User: The target is mitochondrial glutathione S-transferase 3 from Fungi incertae sedis.

Target sequence: MVALLVPSEYGYVLGTATASALYLFSLAVKVGKARREANIPYPYVYAEKSEAEKDPKKNIFNCVQRVHQNSVEMFPIFQTLLLVGGLKYPEISSLSAGVFLLGRMVYASGYSTGDPSKRNRGAFSYLGLIGLLGTSSATIYSLLKN

Starting minibinder: DLEKEYEELIEEIHSLNVDLFFKVLKSKGSEEAKKSAIILQIIQIYLAVAYPYEEPSEETIKVLKKIIKILKKLLN

Modelled complex:
């Protein structure tokens, strides 16, 4: 019965979810590169503020690290809404996820310049998240009604 | 030196995961590759989250090399 409720277009949802995990992985790779360029030893997660103010590479490392940390914080929410919303609305959910991811890429690109205010260029990612909240809510309502 | 090798192995794993994703997406992967993709996705999510914070060790390097061997088998 459950298999009959999953449309064949759910492949777009799974492909998008997997692509987003690969994107998160790419952000982790960027942290590793920025750490080496800034000479930040383990176990320190961030360079100290006084050092980052004097060294552009340490400032950029802090920004790149913050991008990764923020993305880890957001992705479980995003993945859950995508996988749920896609049960009934796979194409709209995948498009909304695309908008979210595009905005996250712009957020990451802006922040990684070393100027945190440039992250706001990617604020449109929230439109994608709102779309996913809508499709997830509609999916849950439909399943509870039936 | 461990840090450099760690970074290089992580970059290679990411590249191989991208290649595997497109191979499976285009339906050119073996049934073995398709069945294994879920297991390897869990491993790559762990690395995506943990890698920036974990100091490398010789044991970690050995594990990453094993992961690379598995990914290369799945691509061929």
């Amino acid at each position: 019965m459950v298999a009959l409720l999953v449309p064949s277009e759910y492949g777009y949802v799974l492909g998008t979810a997997t692509a987003s995990a690969l994107y998160l992985f790419s952000l982790a790779v960027k942290v590793g590169k920025a750490r080496r360029e800034a000479n930040i030893p383990y176990p320190y997660v961030y360079a100290e503020k006084s050092e980052a103010e004097k060294d552009p590479k340490k400032n950029i490392f802090n920004c790149v690290q913050r991008v990764h940390q923020n993305s880890v914080e957001m992705f479980p929410i995003f993945q859950t809404l995508l996988l749920v919303g896609g049960l009934k609305y796979p194409e709209i959910s995948s498009l909304s996820a695309g908008v979210f991811l595009l905005g996250r890429m712009v957020y990451a690109s802006g922040y990684s310049t070393g100027d945190p205010s440039k992250r706001n260029r990617g604020a449109f990612s929230y439109l994608g998240l709102i779309g996913l909240l809508g499709t997830s809510s509609a999916t849950i309502y439909s399943l509870l009604k039936n | 030196d461990l840090e450099k090798e760690y970074e290089e192995l992580i970059e290679e794993i990411h590249s191989l995961n991208v290649d595997l994703f497109f191979k499976v997406l285009k339906s050119k992967g073996s049934e073995e590759a398709k069945k294994s993709a879920i297991i390897l996705q869990i491993i790559q999510i762990y690395l995506a989250v943990a890698y920036p914070y974990e100091e490398p060790s010789e044991e970690t390097i050995k594990v990453l090399k094993k992961i690379i061997k598995i990914l290369k088998k799945l691509l061929n």

Every structure and outcome here comes from a computer prediction, not a laboratory measurement.

Is L47→Q predicted to improve or worsen binding?

Model: Worsen it. L47, in the binder's second helix, rests against the target's F25, and the mutant has no reliable docked position. Polar glutamine is probably a poorer partner for that aromatic ring.

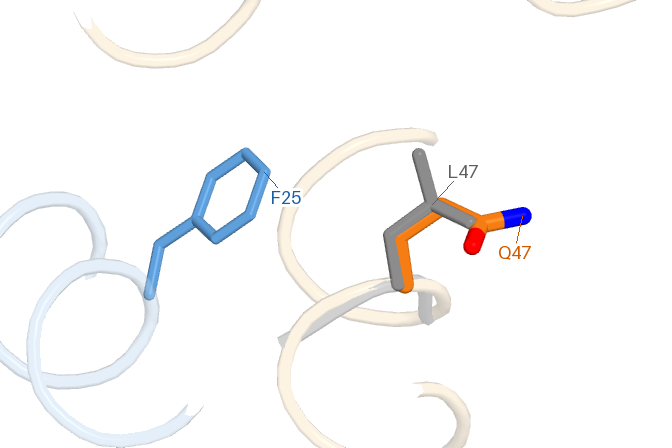
L47→Q beside target F25, with the old side chain gray, the new one orange and target residues blue. These views use one predicted model apiece and draw its polar contacts as dashes; the description keeps to bonds found in a majority of the models.

User: What outcome would you anticipate for A48→W + P52→S?

Model: A predicted decline. A48 sits against target L24 and F25, P52 against target A28, V31 and H68, and their backbones hydrogen-bond to target H68 and R35, respectively. The mutant cannot be placed confidently. Tryptophan may crowd the site, or serine may loosen the loop.

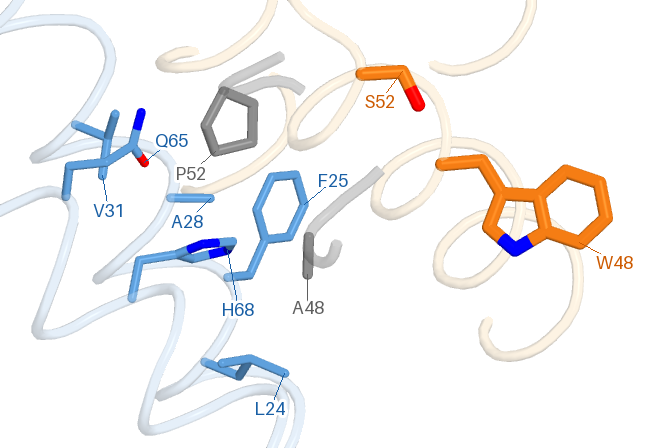
A48→W + P52→S laid onto the earlier pose, near target L24, F25, A28 and H68.

User: Say whether E11→D raises predicted binding.

Model: It doesn't; it lowers it. E11, in the first helix, touches target V29 and forms a salt bridge with target K33. Aspartate keeps the charge but is shorter and less suited to helices, which may explain why docking becomes uncertain.

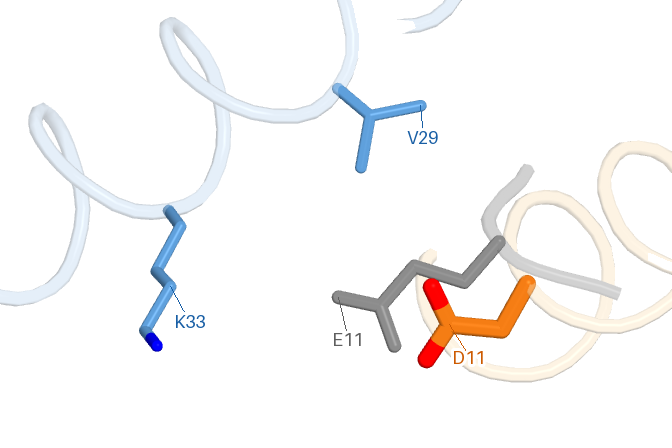
E11→D with target V29 and K33.

User: Does I45→R make the binder less effective in the model?

Model: No, more effective, and this mutant becomes the parent sequence. Isoleucine only grazes target A21, whereas arginine packs against it, and binder Q41 gains a hydrogen bond to target T18. The longer side chain seems to bridge the gap better.

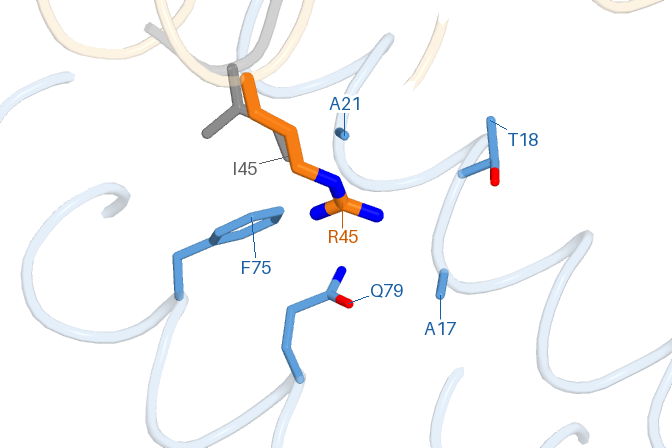
I45→R with target T18, A21 and Q79.

User: Would you expect H14→F + L47→Q to loosen the binder's hold?

Model: Yes, the predicted hold loosens greatly, with no dependable pose. H14 lies against target F25, S26 and V29 and hydrogen-bonds to the backbone of target L22. Phenylalanine cannot make that bond, though L47→Q is already unfavorable alone.

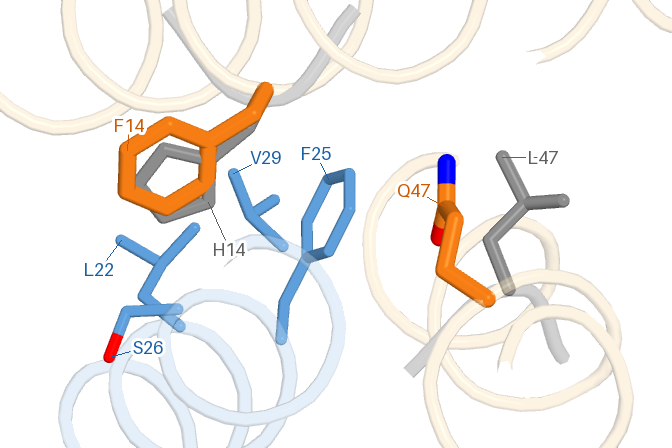
H14→F + L47→Q with target L22, F25, S26 and V29.

User: Is predicted binding preserved with H14→F + V49→L?

Model: No, it's reduced. F14 packs against target L22, F25, S26 and V29 without histidine's hydrogen bond, while L49 keeps valine's contact with target V72. Binder V18 gains contact with target L22, but binder E7 and E11 lose target K33. Either mutation could be responsible.

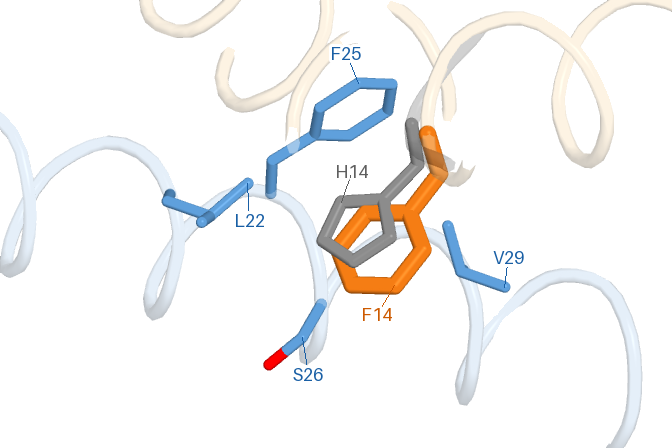
H14→F with target L22, F25, S26 and V29.

User: Does E7→D + L47→Q improve or worsen modelled binding?

Model: It worsens it sharply, leaving no trustworthy pose. E7 touches target K33 and forms a salt bridge with target R36. Shortening it might matter, but the mutant also puts glutamine beside target F25 again.

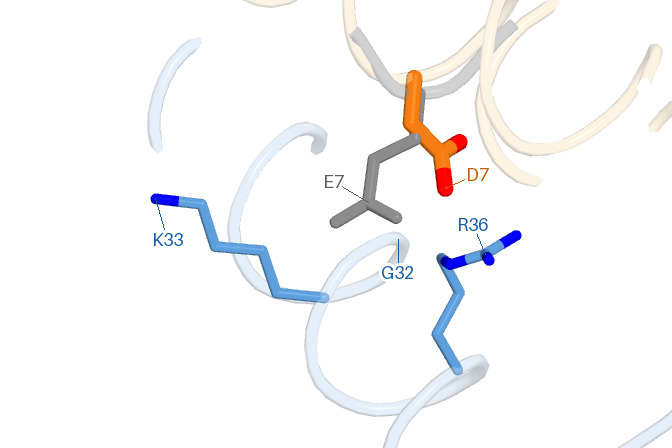
E7→D with target K33 and R36.

User: What would you anticipate from E11→K + H14→F?

Model: A decline in predicted binding. Position 11 trades its salt bridge with target K33 for a positive charge near target R36, and binder E7 also loses that lysine. F14 again packs without a hydrogen bond. Repulsion is plausible, though not isolated.

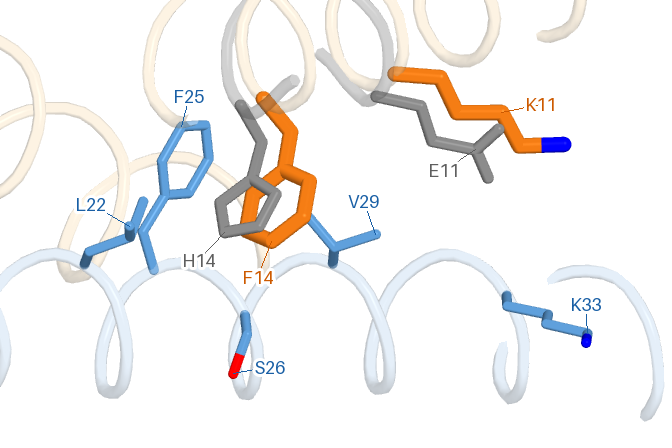
E11→K + H14→F with target F25, V29 and K33.

User: Say whether E7→D + Y51→W raises computed binding.

Model: It doesn't; it lowers it greatly, and the docking is unresolved. Besides shortening the acid facing target R36, this enlarges Y51, which lies against target A28 and G32. Tryptophan may fit that surface poorly.

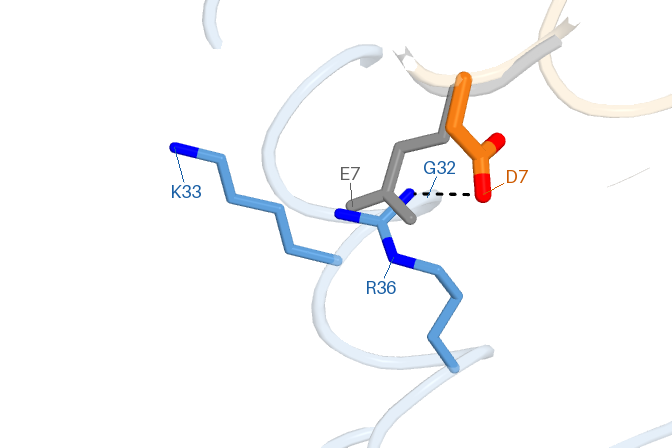
E7→D with target G32, K33 and R36.

User: Does Y53→A render the binder less effective?

Model: Yes, far less by prediction. Y53, in the loop after the second helix, packs against target V45 and H68. Without its ring the model finds no convincing pose, suggesting that it anchors this end of the interface.

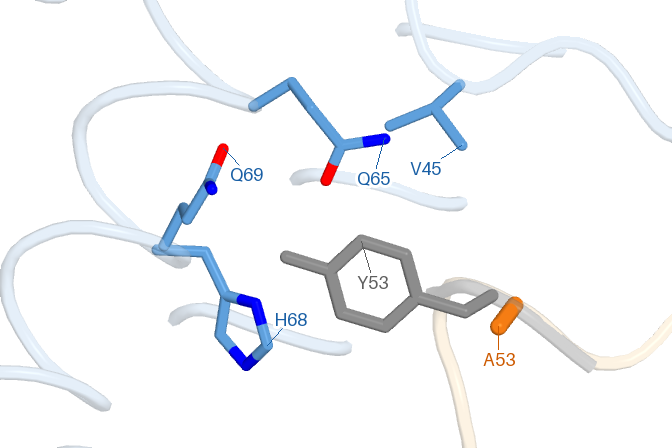
Y53→A with target V45 and H68.

User: Would you expect N17→A to loosen the hold?

Model: Yes, the predicted hold loosens. N17 brushes target L22 and F25, while alanine brushes only L22. Binder Q44 gains a hydrogen bond to the backbone of target T18, so the contacts offer no clear explanation.

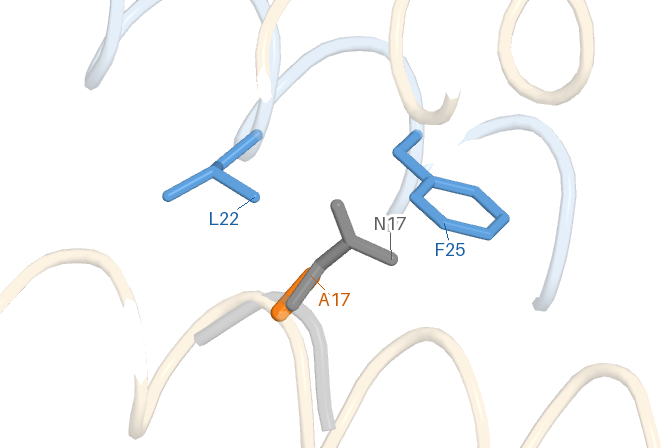
N17→A with target L22 and F25.

User: Is modelled binding preserved with Q44→Y + Y53→A?

Model: No, it's greatly reduced, with no settled pose. Q44 touches target A21 and L22 and hydrogen-bonds to the latter's backbone. Tyrosine might crowd them, but removing the Y53 ring could account for the whole result.

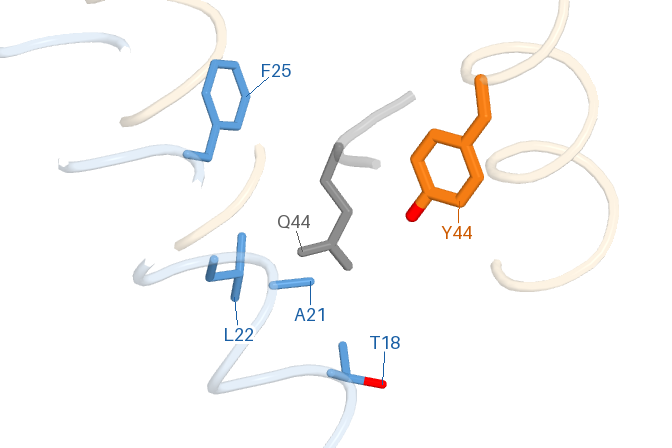
Q44→Y laid onto the earlier pose, near target A21, L22 and F25.

User: Is Y6→F + Y53→A predicted to improve or worsen binding?

Model: Worsen it greatly, and placement is again uncertain. Y6 only skims target Y42, so losing its hydroxyl probably matters less than losing the ring against target V45 and H68.

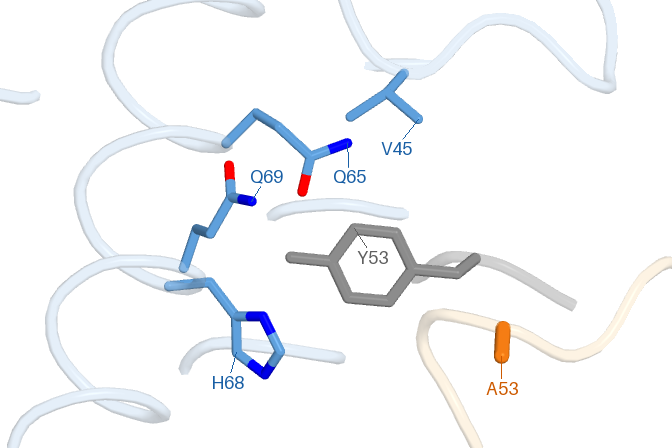
Y53→A with target V45, Q65, H68 and Q69.

User: What would you anticipate from E7→D alone?

Model: Essentially no predicted change, so the parent sequence stays. Aspartate loses target K33 but keeps the salt bridge to target R36. Binder E11's salt bridge and H14's hydrogen bond also disappear, so neither seems indispensable. This points to L47→Q and Y51→W as the likelier liabilities in the earlier pairs.

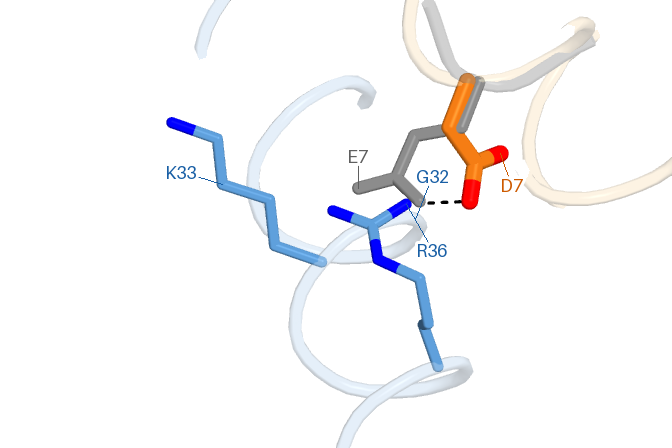
E7→D with target G32, K33 and R36.

User: Say whether H14→F + Q44→S raises predicted binding.

Model: It does, and this becomes the parent sequence. F14 keeps contact with target F25, S26 and V29, and S44 with target A21. Both positions lose their hydrogen bonds to target L22's backbone, and binder Q41 loses its bond to target T18. Since H14→F fares worse in other pairs, the smaller serine may help the ring settle, but neither mutation is isolated.

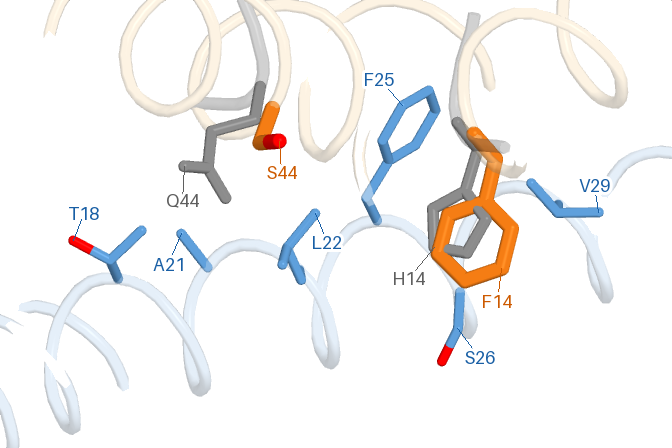
H14→F + Q44→S with target A21, L22, F25, S26 and V29.

User: Does Y6→W + E54→F make the binder less effective in the model?

Model: Yes, far less. W6 still only skims target Y42, and F54 loses glutamate's faint contact with it. Binder N17 and L40 gain packing, but binder I10, E11 and R45 lose target F25, K33 and A21, respectively. The bulky rings may shift the binder.

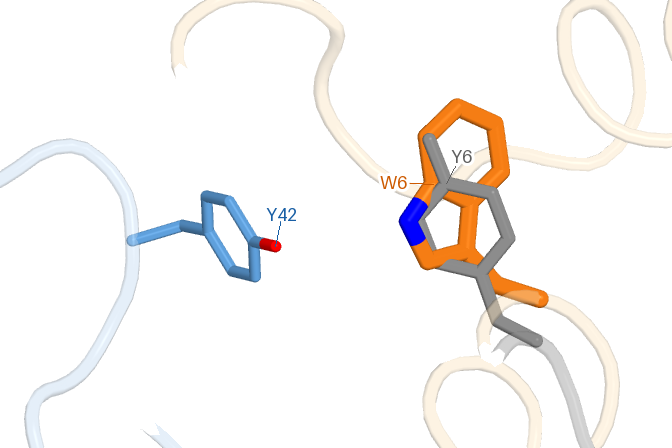
Y6→W with target Y42.

User: Would you expect E7→D + S30→E to loosen the hold?

Model: No, the predicted hold tightens, making this the parent sequence. D7 keeps the salt bridge to target R36 with less packing, and loop position 30 has no steady contact before or after. Binder Y6 and the Y51 backbone engage target Y42, and S44 reaches target F25, while E11 loses target K33. E7→D is neutral on the previous parent, so S30→E may help indirectly, though that is unproven.

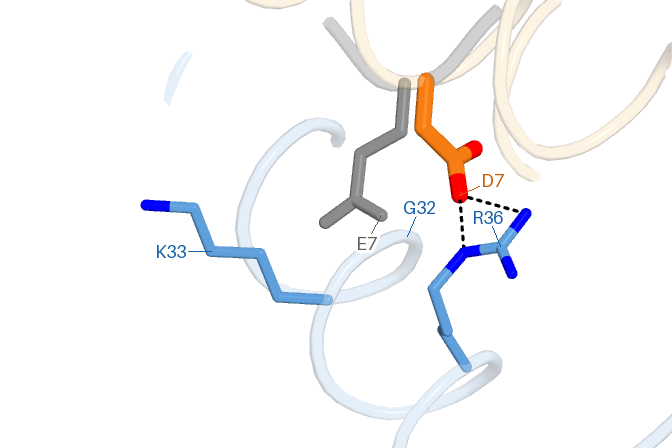
E7→D with target G32, K33 and R36.

User: Is predicted binding preserved with Q41→K + E54→M?

Model: No, it's greatly reduced. Position 41 moves from grazing target T18 to grazing target Q79, while position 54 still just brushes target Y42. Binder Y6 and Y51 lose that tyrosine, and R45 loses target A21. Both mutations make the binder more positive, but their effects cannot be separated.

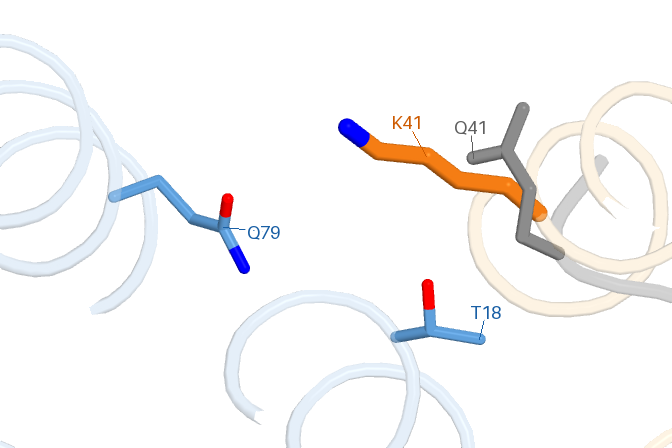
Q41→K with target T18 and Q79.

User: Which design is best overall, and what does this target want?

Model: The best carries E7→D + H14→F + S30→E + Q44→S + I45→R, with a confidently modelled interface and far better predicted binding than the start.

Final sequence: DLEKEYDELIEEIFSLNVDLFFKVLKSKGEEEAKKSAIILQIISRYLAVAYPYEEPSEETIKVLKKIIKILKKLLN

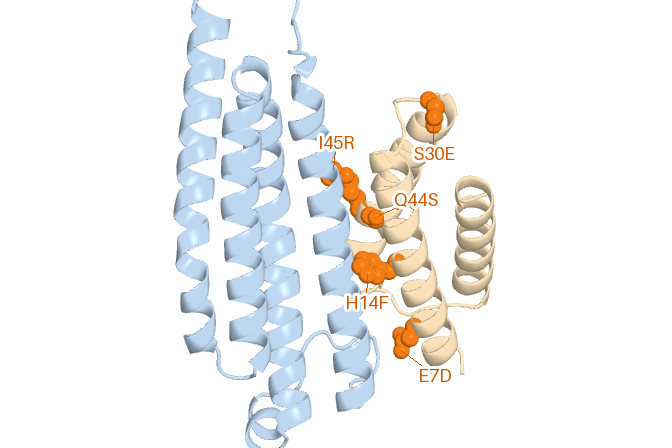
The final complex, with the target pale blue, the binder pale orange and side chains changed from the start as orange spheres.

The predictions favor a largely nonpolar surface around target F25, formed by binder I10, I13, F14, L47 and A48, with binder F21 covering target T18, A19 and L22. Phenylalanine at 14 is favored only alongside serine at 44. Arginine suits position 45, where it meets target A21 and, in the final model, hydrogen-bonds to target Q79.

Further along, they favor keeping binder Y51 and P52 against target A28, and especially the Y53 ring against target V45 and H68. Either acid at binder position 7 pairs with target R36, and glutamate remains the best residue tried at 11.

They disfavor glutamine at binder position 47, aspartate at 11, and alanine at 17 or 53. Tryptophan at 6, 48 or 51, lysine at 11 or 41, and hydrophobic replacements for E54 also look best avoided, though that evidence comes only from paired mutations.